# Fitting an antibody to a mixed surface on MJ1316

A protein surface that mixes charged, polar and nonpolar groups poses a chemical problem. Covering a nonpolar side chain is usually favorable, but covering a charge or a backbone amide strips away water that the binder must replace with a suitable partner. Our site, on the bacterial MJ1316 RNA cyclic group end recognition domain-containing protein, is such a surface: arginines, glutamates, histidines and valines lie across loops, strands and a short helical stretch.

Target: MIPIQDLLHRIRWDPEFGRGEFVIGYYDRVEHKIIRVQFREIAFPKDGPGVFELIDHEGQVHTIPLHRVRSVYKNGELIWHRE

Starting antibody Fv: VH: QVQLQQSGADLVRPGASVKLSCTASGFTFTKNTMHWVKQRPEQGLEWIGRINPKNGDTKYAPKFQDKATLTADTSSNTAYLQLSSLTSEDTAVYYCGRFDDNDSWGQGTTLTVSS VL: DIVMTQSQKLMSTSVGDRVSITCKASQIVEDDVAWYQQKPGQSPKPLIYLASLRYTGVPDRFTGSGSGTDFTLTINNVQSDDLADYFCLQDDKEPYTFGAGTKLELK

A model of the two together, with the target as the first chain:
Amino acid sequence: MIPIQDLLHRIRWDPEFGRGEFVIGYYDRVEHKIIRVQFREIAFPKDGPGVFELIDHEGQVHTIPLHRVRSVYKNGELIWHRE
Amino acid sequence: QVQLQQSGADLVRPGASVKLSCTASGFTFTKNTMHWVKQRPEQGLEWIGRINPKNGDTKYAPKFQDKATLTADTSSNTAYLQLSSLTSEDTAVYYCGRFDDNDSWGQGTTLTVSS
Amino acid sequence: DIVMTQSQKLMSTSVGDRVSITCKASQIVEDDVAWYQQKPGQSPKPLIYLASLRYTGVPDRFTGSGSGTDFTLTINNVQSDDLADYFCLQDDKEPYTFGAGTKLELK
């Protein structure tokens, strides 16, 4: 398995590989389960290369470390995972 | 404004049980894990456990598994820590709180167990 | 259980100094380390999460660094209001565990 950071970099910048619908599963510390979000819903802050951000339904920004990413799907197919 | 308002100081006898409360405001109670921490001067801070207020799921540190019971009441936005079979080792300040990017702590409840 | 070791129990400093407080984990905890400030009679106040991110309202003279096992809280230009106990928390693996604390006092 390639490092998650390299995979996400490829999704962002490779124009052929980055085509399609990507879904990221991360471990949520509130629900204690894997939450799935679409890649288009997350942001990568300039000053925090080991994290991503998402905005919840209440407009709050949440910072998630990449080490909590557990799975990545491309067009519904699992392409990356860890335990 | 986020607040975790804890119950007042309590003085109890050994062998009794006590139930400490932590009432939340300023955030969605059911979407935030509530943690409990014990503090004693010489032993420092010890994590007791956590509760998911939405479904009641709990996790305890092993040393508190037979001492502590965590519950939550979503109708009052209140989390509870019940301590059983009290001894002098249970004399401490107890905090409720959230961790991660939403970290916040209650003001603490002083429990004194005295014969 | 993961042991968080703060090797310095007491540090004496002067206003304007730079102070570094260390915390070492007995196992890799990634970046899941937080730092707290506590004054007598008060609850802990959060300073840093994910090893290096400041909470809103924390002055930028407080800096967190490290990853894996070795973590540092640095206080630049120490002020008298910074005199307190400081401790780390690992929240990577349950049970969550705290360092024993480092007391910062003015000399």

Residues are numbered sequentially along each chain. Antibody residues are marked heavy or light; all others belong to the target. Every structure here, and every gain, loss or tie, is a computational estimate rather than a measurement. Each mutant is compared with its parent, the best design up to that point.

## 1. Heavy T33L and light L50I

With heavy T33L and light L50I, the antibody is predicted to rank far above the starting design. In CDR-H1, heavy Thr33 only grazes the target, whereas leucine packs against Val30. In CDR-L2, light Leu50 rests on Pro65, while isoleucine also meets Val51 and Thr63. Other contacts shift too, and light Tyr96 loses its hydrogen bond to Arg29. Better nonpolar coverage probably explains the gain, though we cannot divide the credit. Both mutations carry forward.

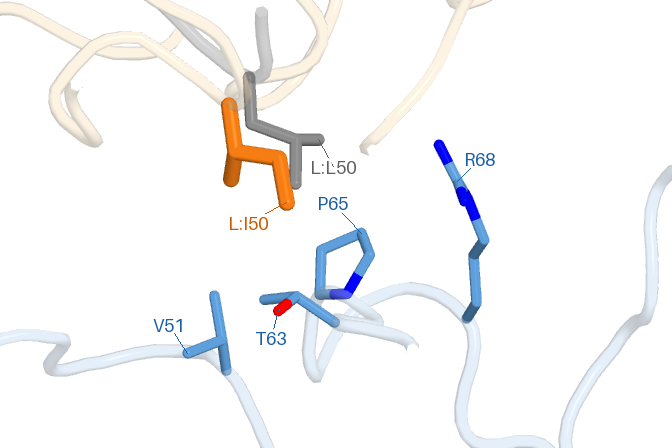
Light L50I beside Val51, Thr63 and Pro65, with the old side chain gray, the new one orange and target residues blue. These views use one predicted model apiece and draw its polar contacts as dashes; some don't hold up in repeat predictions, and the text doesn't count them.

## 2. Heavy N102Q

Relative to the parent, heavy N102Q makes a better predicted binder. In CDR-H3, heavy Asn102 hydrogen-bonds to Gln60. Glutamine keeps that bond, packs against Gln60 and adds a hydrogen bond to the Val61 backbone. One extra methylene apparently brings the amide within reach of the strand. This mutant becomes the parent.

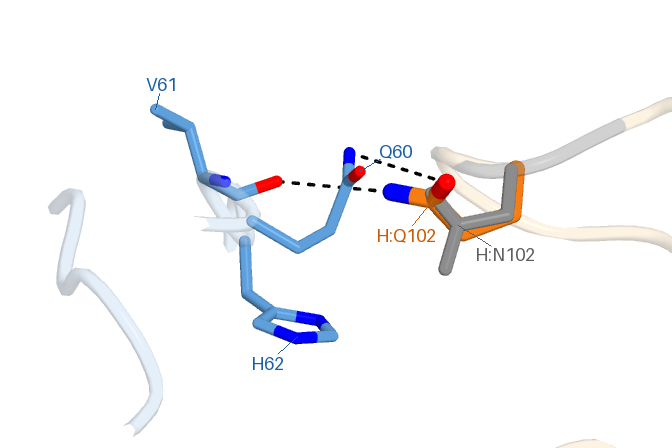
Heavy N102Q beside Gln60, Val61 and His62.

## 3. Heavy N52H

Heavy N52H is computed to leave binding about unchanged. In CDR-H2, heavy Asn52 hydrogen-bonds to the Val30 backbone. Histidine instead packs against Val30 and Glu31 and hydrogen-bonds to Glu31, while heavy Lys54 loses its salt bridge to that glutamate. The gains and losses seem to cancel, and the parent stays.

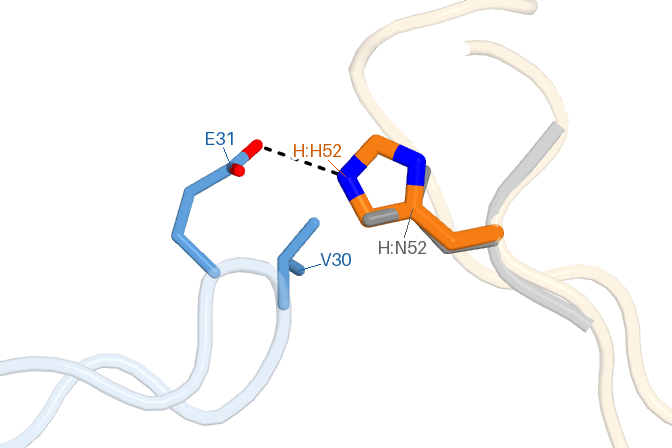
Heavy N52H beside Val30 and Glu31.

## 4. Light D32S

The light D32S mutant is expected to bind far less tightly than the parent. In CDR-L1, light Asp32 packs against and hydrogen-bonds to His67 and forms a salt bridge with Arg68. Serine, small and neutral, merely brushes Arg29 and His67. The carboxylate appears to anchor this helical stretch, so we keep it.

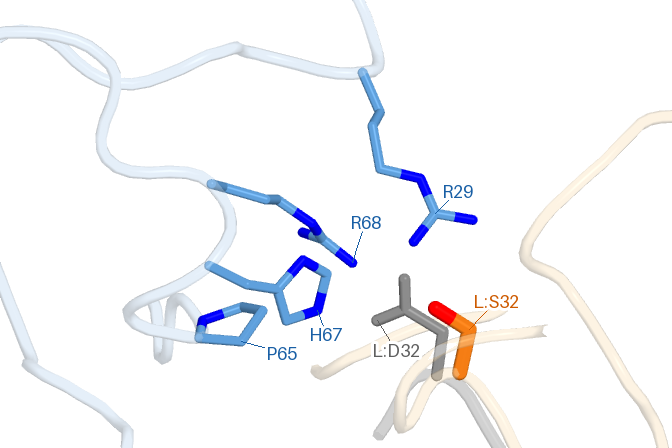
Light D32S among Arg29, His67 and Arg68.

## 5. Light E30D and I50L

Light E30D with light I50L seems, in the model, to hurt binding. The shorter light Asp30 in CDR-L1 still lies against His67, but neighboring light Asp31 loses its hydrogen bond to that histidine, and light Asp32 its packing. Restoring light Leu50 keeps Pro65 covered but gives up Val51. Either mutation could be responsible, and neither is kept.

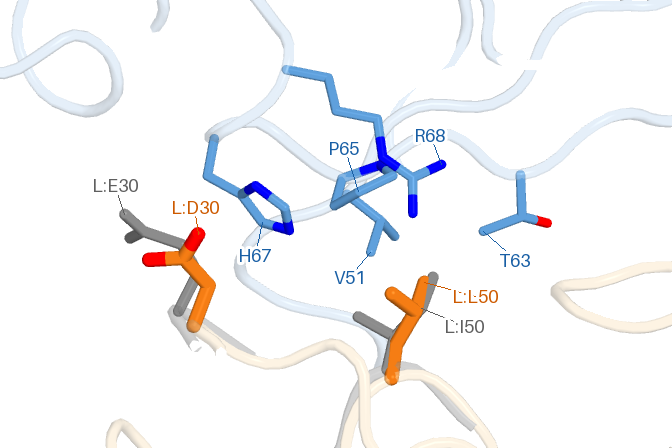
Light I50L and E30D near Val51, Pro65 and His67.

## 6. Light D32E and D91R

Together, light D32E and light D91R sharply decrease predicted affinity. Light Glu32 retains the His67 and Arg68 contacts and adds a salt bridge to Arg29. In CDR-L3, light Arg91 keeps the backbone hydrogen bond to Arg29 but loses the aspartate's salt bridge; heavy Asp100 also loses its bridge to Arg29. Placing a positive charge beside an arginine is the likelier culprit, though it is not tested alone. The parent stays.

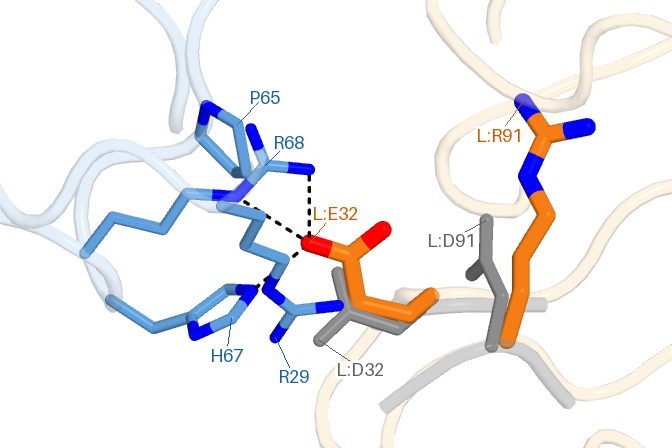
Light D32E and D91R near Arg29, His67 and Arg68.

## 7. Heavy L33Q and light D91Q

With heavy L33Q and light D91Q, the antibody likely ranks far below the parent. Heavy Gln33 still packs on Val30 and adds hydrogen bonds to His32 and the backbone of Arg29 and Val30. Light Gln91 loses the salt bridge to Arg29, although light Asp32 and light Tyr96 now engage that arginine. New hydrogen bonds may do little more than repay the cost of displacing water. Both mutations are dropped.

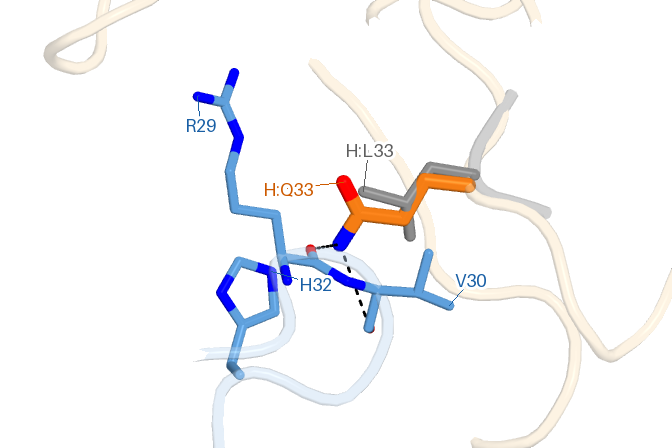
Heavy L33Q beside Arg29, Val30 and His32.

## 8. Heavy L33I and Q102M

Relative to the parent, heavy L33I with heavy Q102M gives a much poorer predicted binder. The complex cannot be modelled reliably, so contacts offer no explanation. Isoleucine branches closer to the backbone than leucine and might fit Val30 differently, while methionine lacks the amide that bonds to Gln60 and Val61. We keep neither.

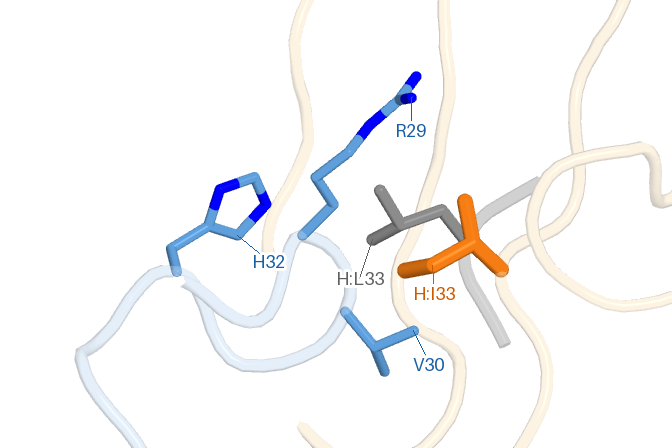
Heavy L33I near Arg29, Val30 and His32.

## 9. Light L53M and Y55H

Light L53M with light Y55H is computed to strengthen binding. Both sit in CDR-L2. Light Leu53 packs against Val51, and the longer, flexible methionine also reaches Gly48 in the adjoining loop. Neither tyrosine nor histidine at light 55 touches the target consistently, and light Asp31 loses its bond to His67. The wider packing is a plausible cause, but an indirect effect of light His55 remains possible. Both carry forward.

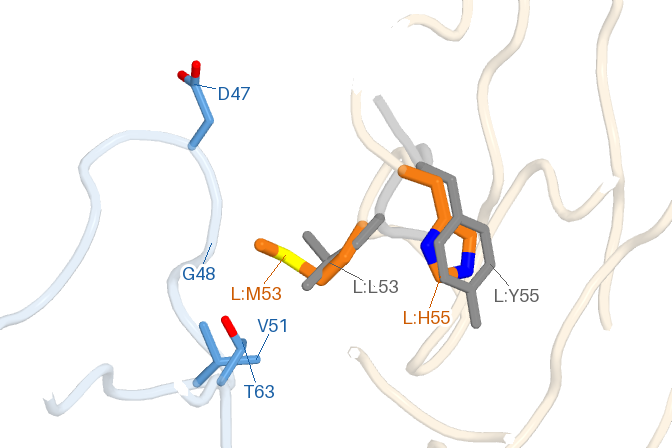
Light L53M and Y55H, with Asp47, Gly48, Val51 and Thr63.

## 10. Heavy L33E and Q102S

The mutant carrying heavy L33E and heavy Q102S is expected to bind far more weakly than the parent. Heavy Glu33 still packs on Val30 and hydrogen-bonds to His32, but puts a charge beside a nonpolar group. Heavy Ser102 seems too short to hold Gln60 or Val61, and the salt bridge from heavy Lys54 to Glu31 disappears. Both mutations may contribute, and the parent stays.

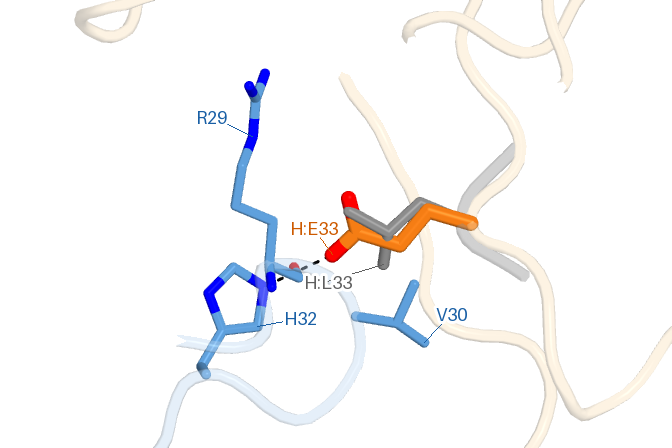
Heavy L33E beside Arg29, Val30 and His32.

## 11. Heavy R50Y and K54V

In the model, heavy R50Y with heavy K54V appears to hurt binding. Heavy Tyr50 preserves the arginine's hydrogen bond to His32, but heavy Val54 cannot replace the lysine's salt bridge to Glu31. Removing two positive charges from CDR-H2 probably suits this acidic neighbor poorly. Neither mutation is kept.

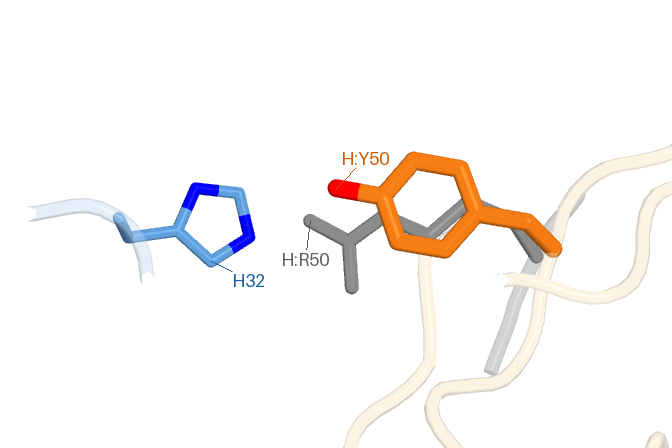
Heavy R50Y beside His32.

## 12. Heavy D100E and light D31E

Heavy D100E and light D31E together increase predicted affinity. In CDR-H3, heavy Glu100 bridges Arg29 and Arg68 just as the aspartate does. In CDR-L1, either acid at light 31 only skims His67. The contacts do not explain the gain, although a longer side chain might meet the arginines with less strain. This mutant becomes the parent.

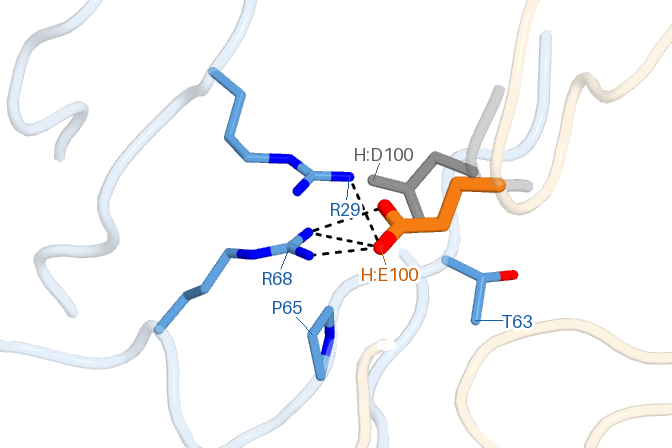
Heavy D100E near Arg29 and Arg68.

## 13. Light Y96F

With light Y96F, the antibody is predicted to rank below the parent. In CDR-L3, light Tyr96 scarcely reaches Arg29, and phenylalanine makes no lasting contact. Elsewhere, heavy Glu100 loses its bridge to Arg68 and heavy Gln102 its bonds to Gln60 and Val61. The hydroxyl may therefore help position CDR-H3 indirectly. Tyrosine stays.

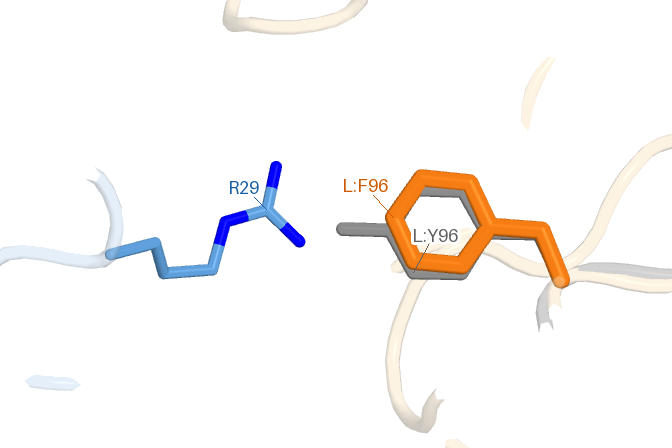
Light Y96F near Arg29.

## 14. Heavy K31R and N52K

Relative to the parent, heavy K31R with heavy N52K makes a poorer predicted binder. In CDR-H1, heavy Arg31 extends the lysine's salt bridge with Glu58 to Asp56. Heavy Lys52 keeps the Val30 backbone bond and engages Glu31. However, heavy Glu100 loses its bridges to Arg29 and Arg68, and heavy Arg50 its bond to His32. Peripheral gains seem to come at the center's expense, so both mutations are dropped.

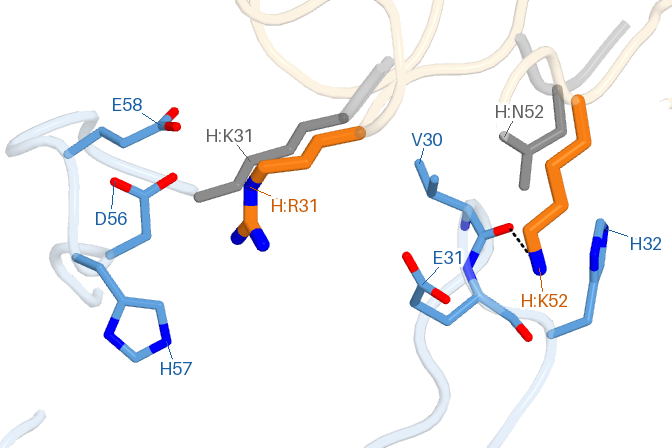
Heavy K31R and N52K near Val30, Glu31, Asp56 and Glu58.

## 15. Heavy R50W and light D91Y

Heavy R50W with light D91Y is computed to weaken binding. Heavy Trp50 packs against His32 in place of hydrogen-bonding to it. Light Tyr91 retains the backbone bond to Arg29 but not the salt bridge. Light Asp32 and the light Asp92 backbone now engage Arg29, apparently without making up the difference. The parent stays.

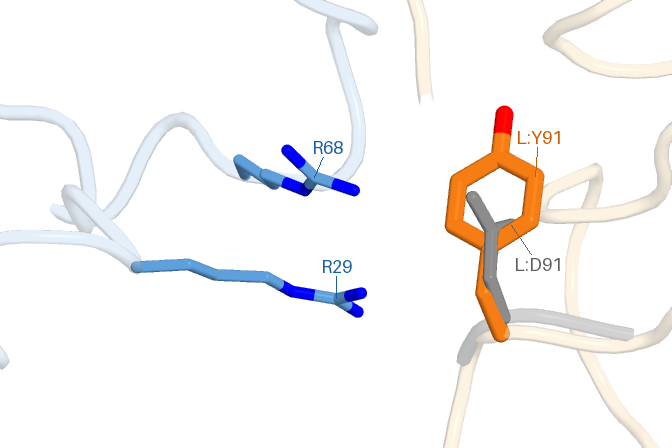
Light D91Y near Arg29 and Arg68.

## 16. Heavy K31F and light D91G

The mutant carrying heavy K31F and light D91G is expected to bind far less tightly than the parent. Heavy Phe31 trades the Glu58 salt bridge for packing against His57. Light Gly91 keeps only the backbone bond to Arg29, which light Asp32 again bridges. CDR-H3 loses contacts with Arg68, Thr63 and Gln60. The lost charges and glycine's flexibility could each contribute. Neither mutation is kept.

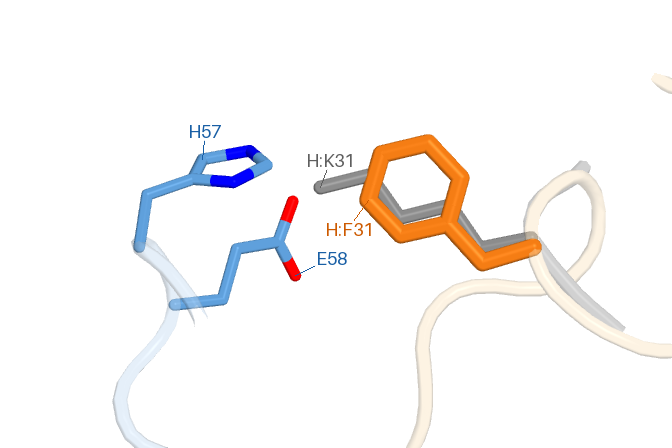
Heavy K31F beside His57 and Glu58.

## What this target wants

The best design is mutant 12, which is predicted to bind far better than the start, with a confidently modelled interface. It carries heavy T33L, D100E and N102Q, and light D31E, L50I, L53M and Y55H.

Final sequences: VH: QVQLQQSGADLVRPGASVKLSCTASGFTFTKNLMHWVKQRPEQGLEWIGRINPKNGDTKYAPKFQDKATLTADTSSNTAYLQLSSLTSEDTAVYYCGRFEDQDSWGQGTTLTVSS VL: DIVMTQSQKLMSTSVGDRVSITCKASQIVEEDVAWYQQKPGQSPKPLIYIASMRHTGVPDRFTGSGSGTDFTLTINNVQSDDLADYFCLQDDKEPYTFGAGTKLELK

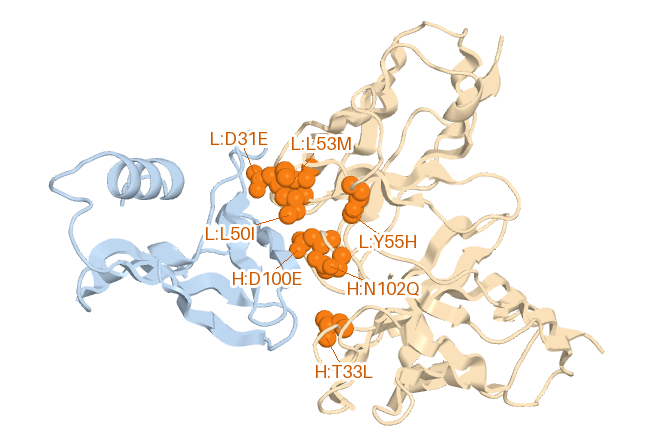
The final complex, with the target pale blue, the antibody pale orange and side chains that differ from the start as orange spheres.

The predictions favor acids around Arg29, His67 and Arg68: light Asp32, light Asp91 and heavy Glu100. Light Asp32 has direct support from a single mutation. Every replacement of light Asp91 fares worse, though always alongside a second mutation.

Around these charges, they favor fitted nonpolar side chains: heavy Leu33 on Val30, light Ile50 across Val51, Thr63 and Pro65, and light Met53 on Gly48 and Val51. Heavy 102 does best with glutamine, whose amide reaches Gln60 and the Val61 backbone. Heavy Lys31, Lys54 and Arg50 pair with Glu58, Glu31 and His32 respectively, while heavy 52 accepts asparagine or histidine.

The predictions argue against neutralizing or reversing the central acids, putting polar groups at heavy 33, or removing the hydroxyl of light Tyr96. They also discourage adding contacts at the rim when doing so disturbs the salt bridges to Arg29 and Arg68.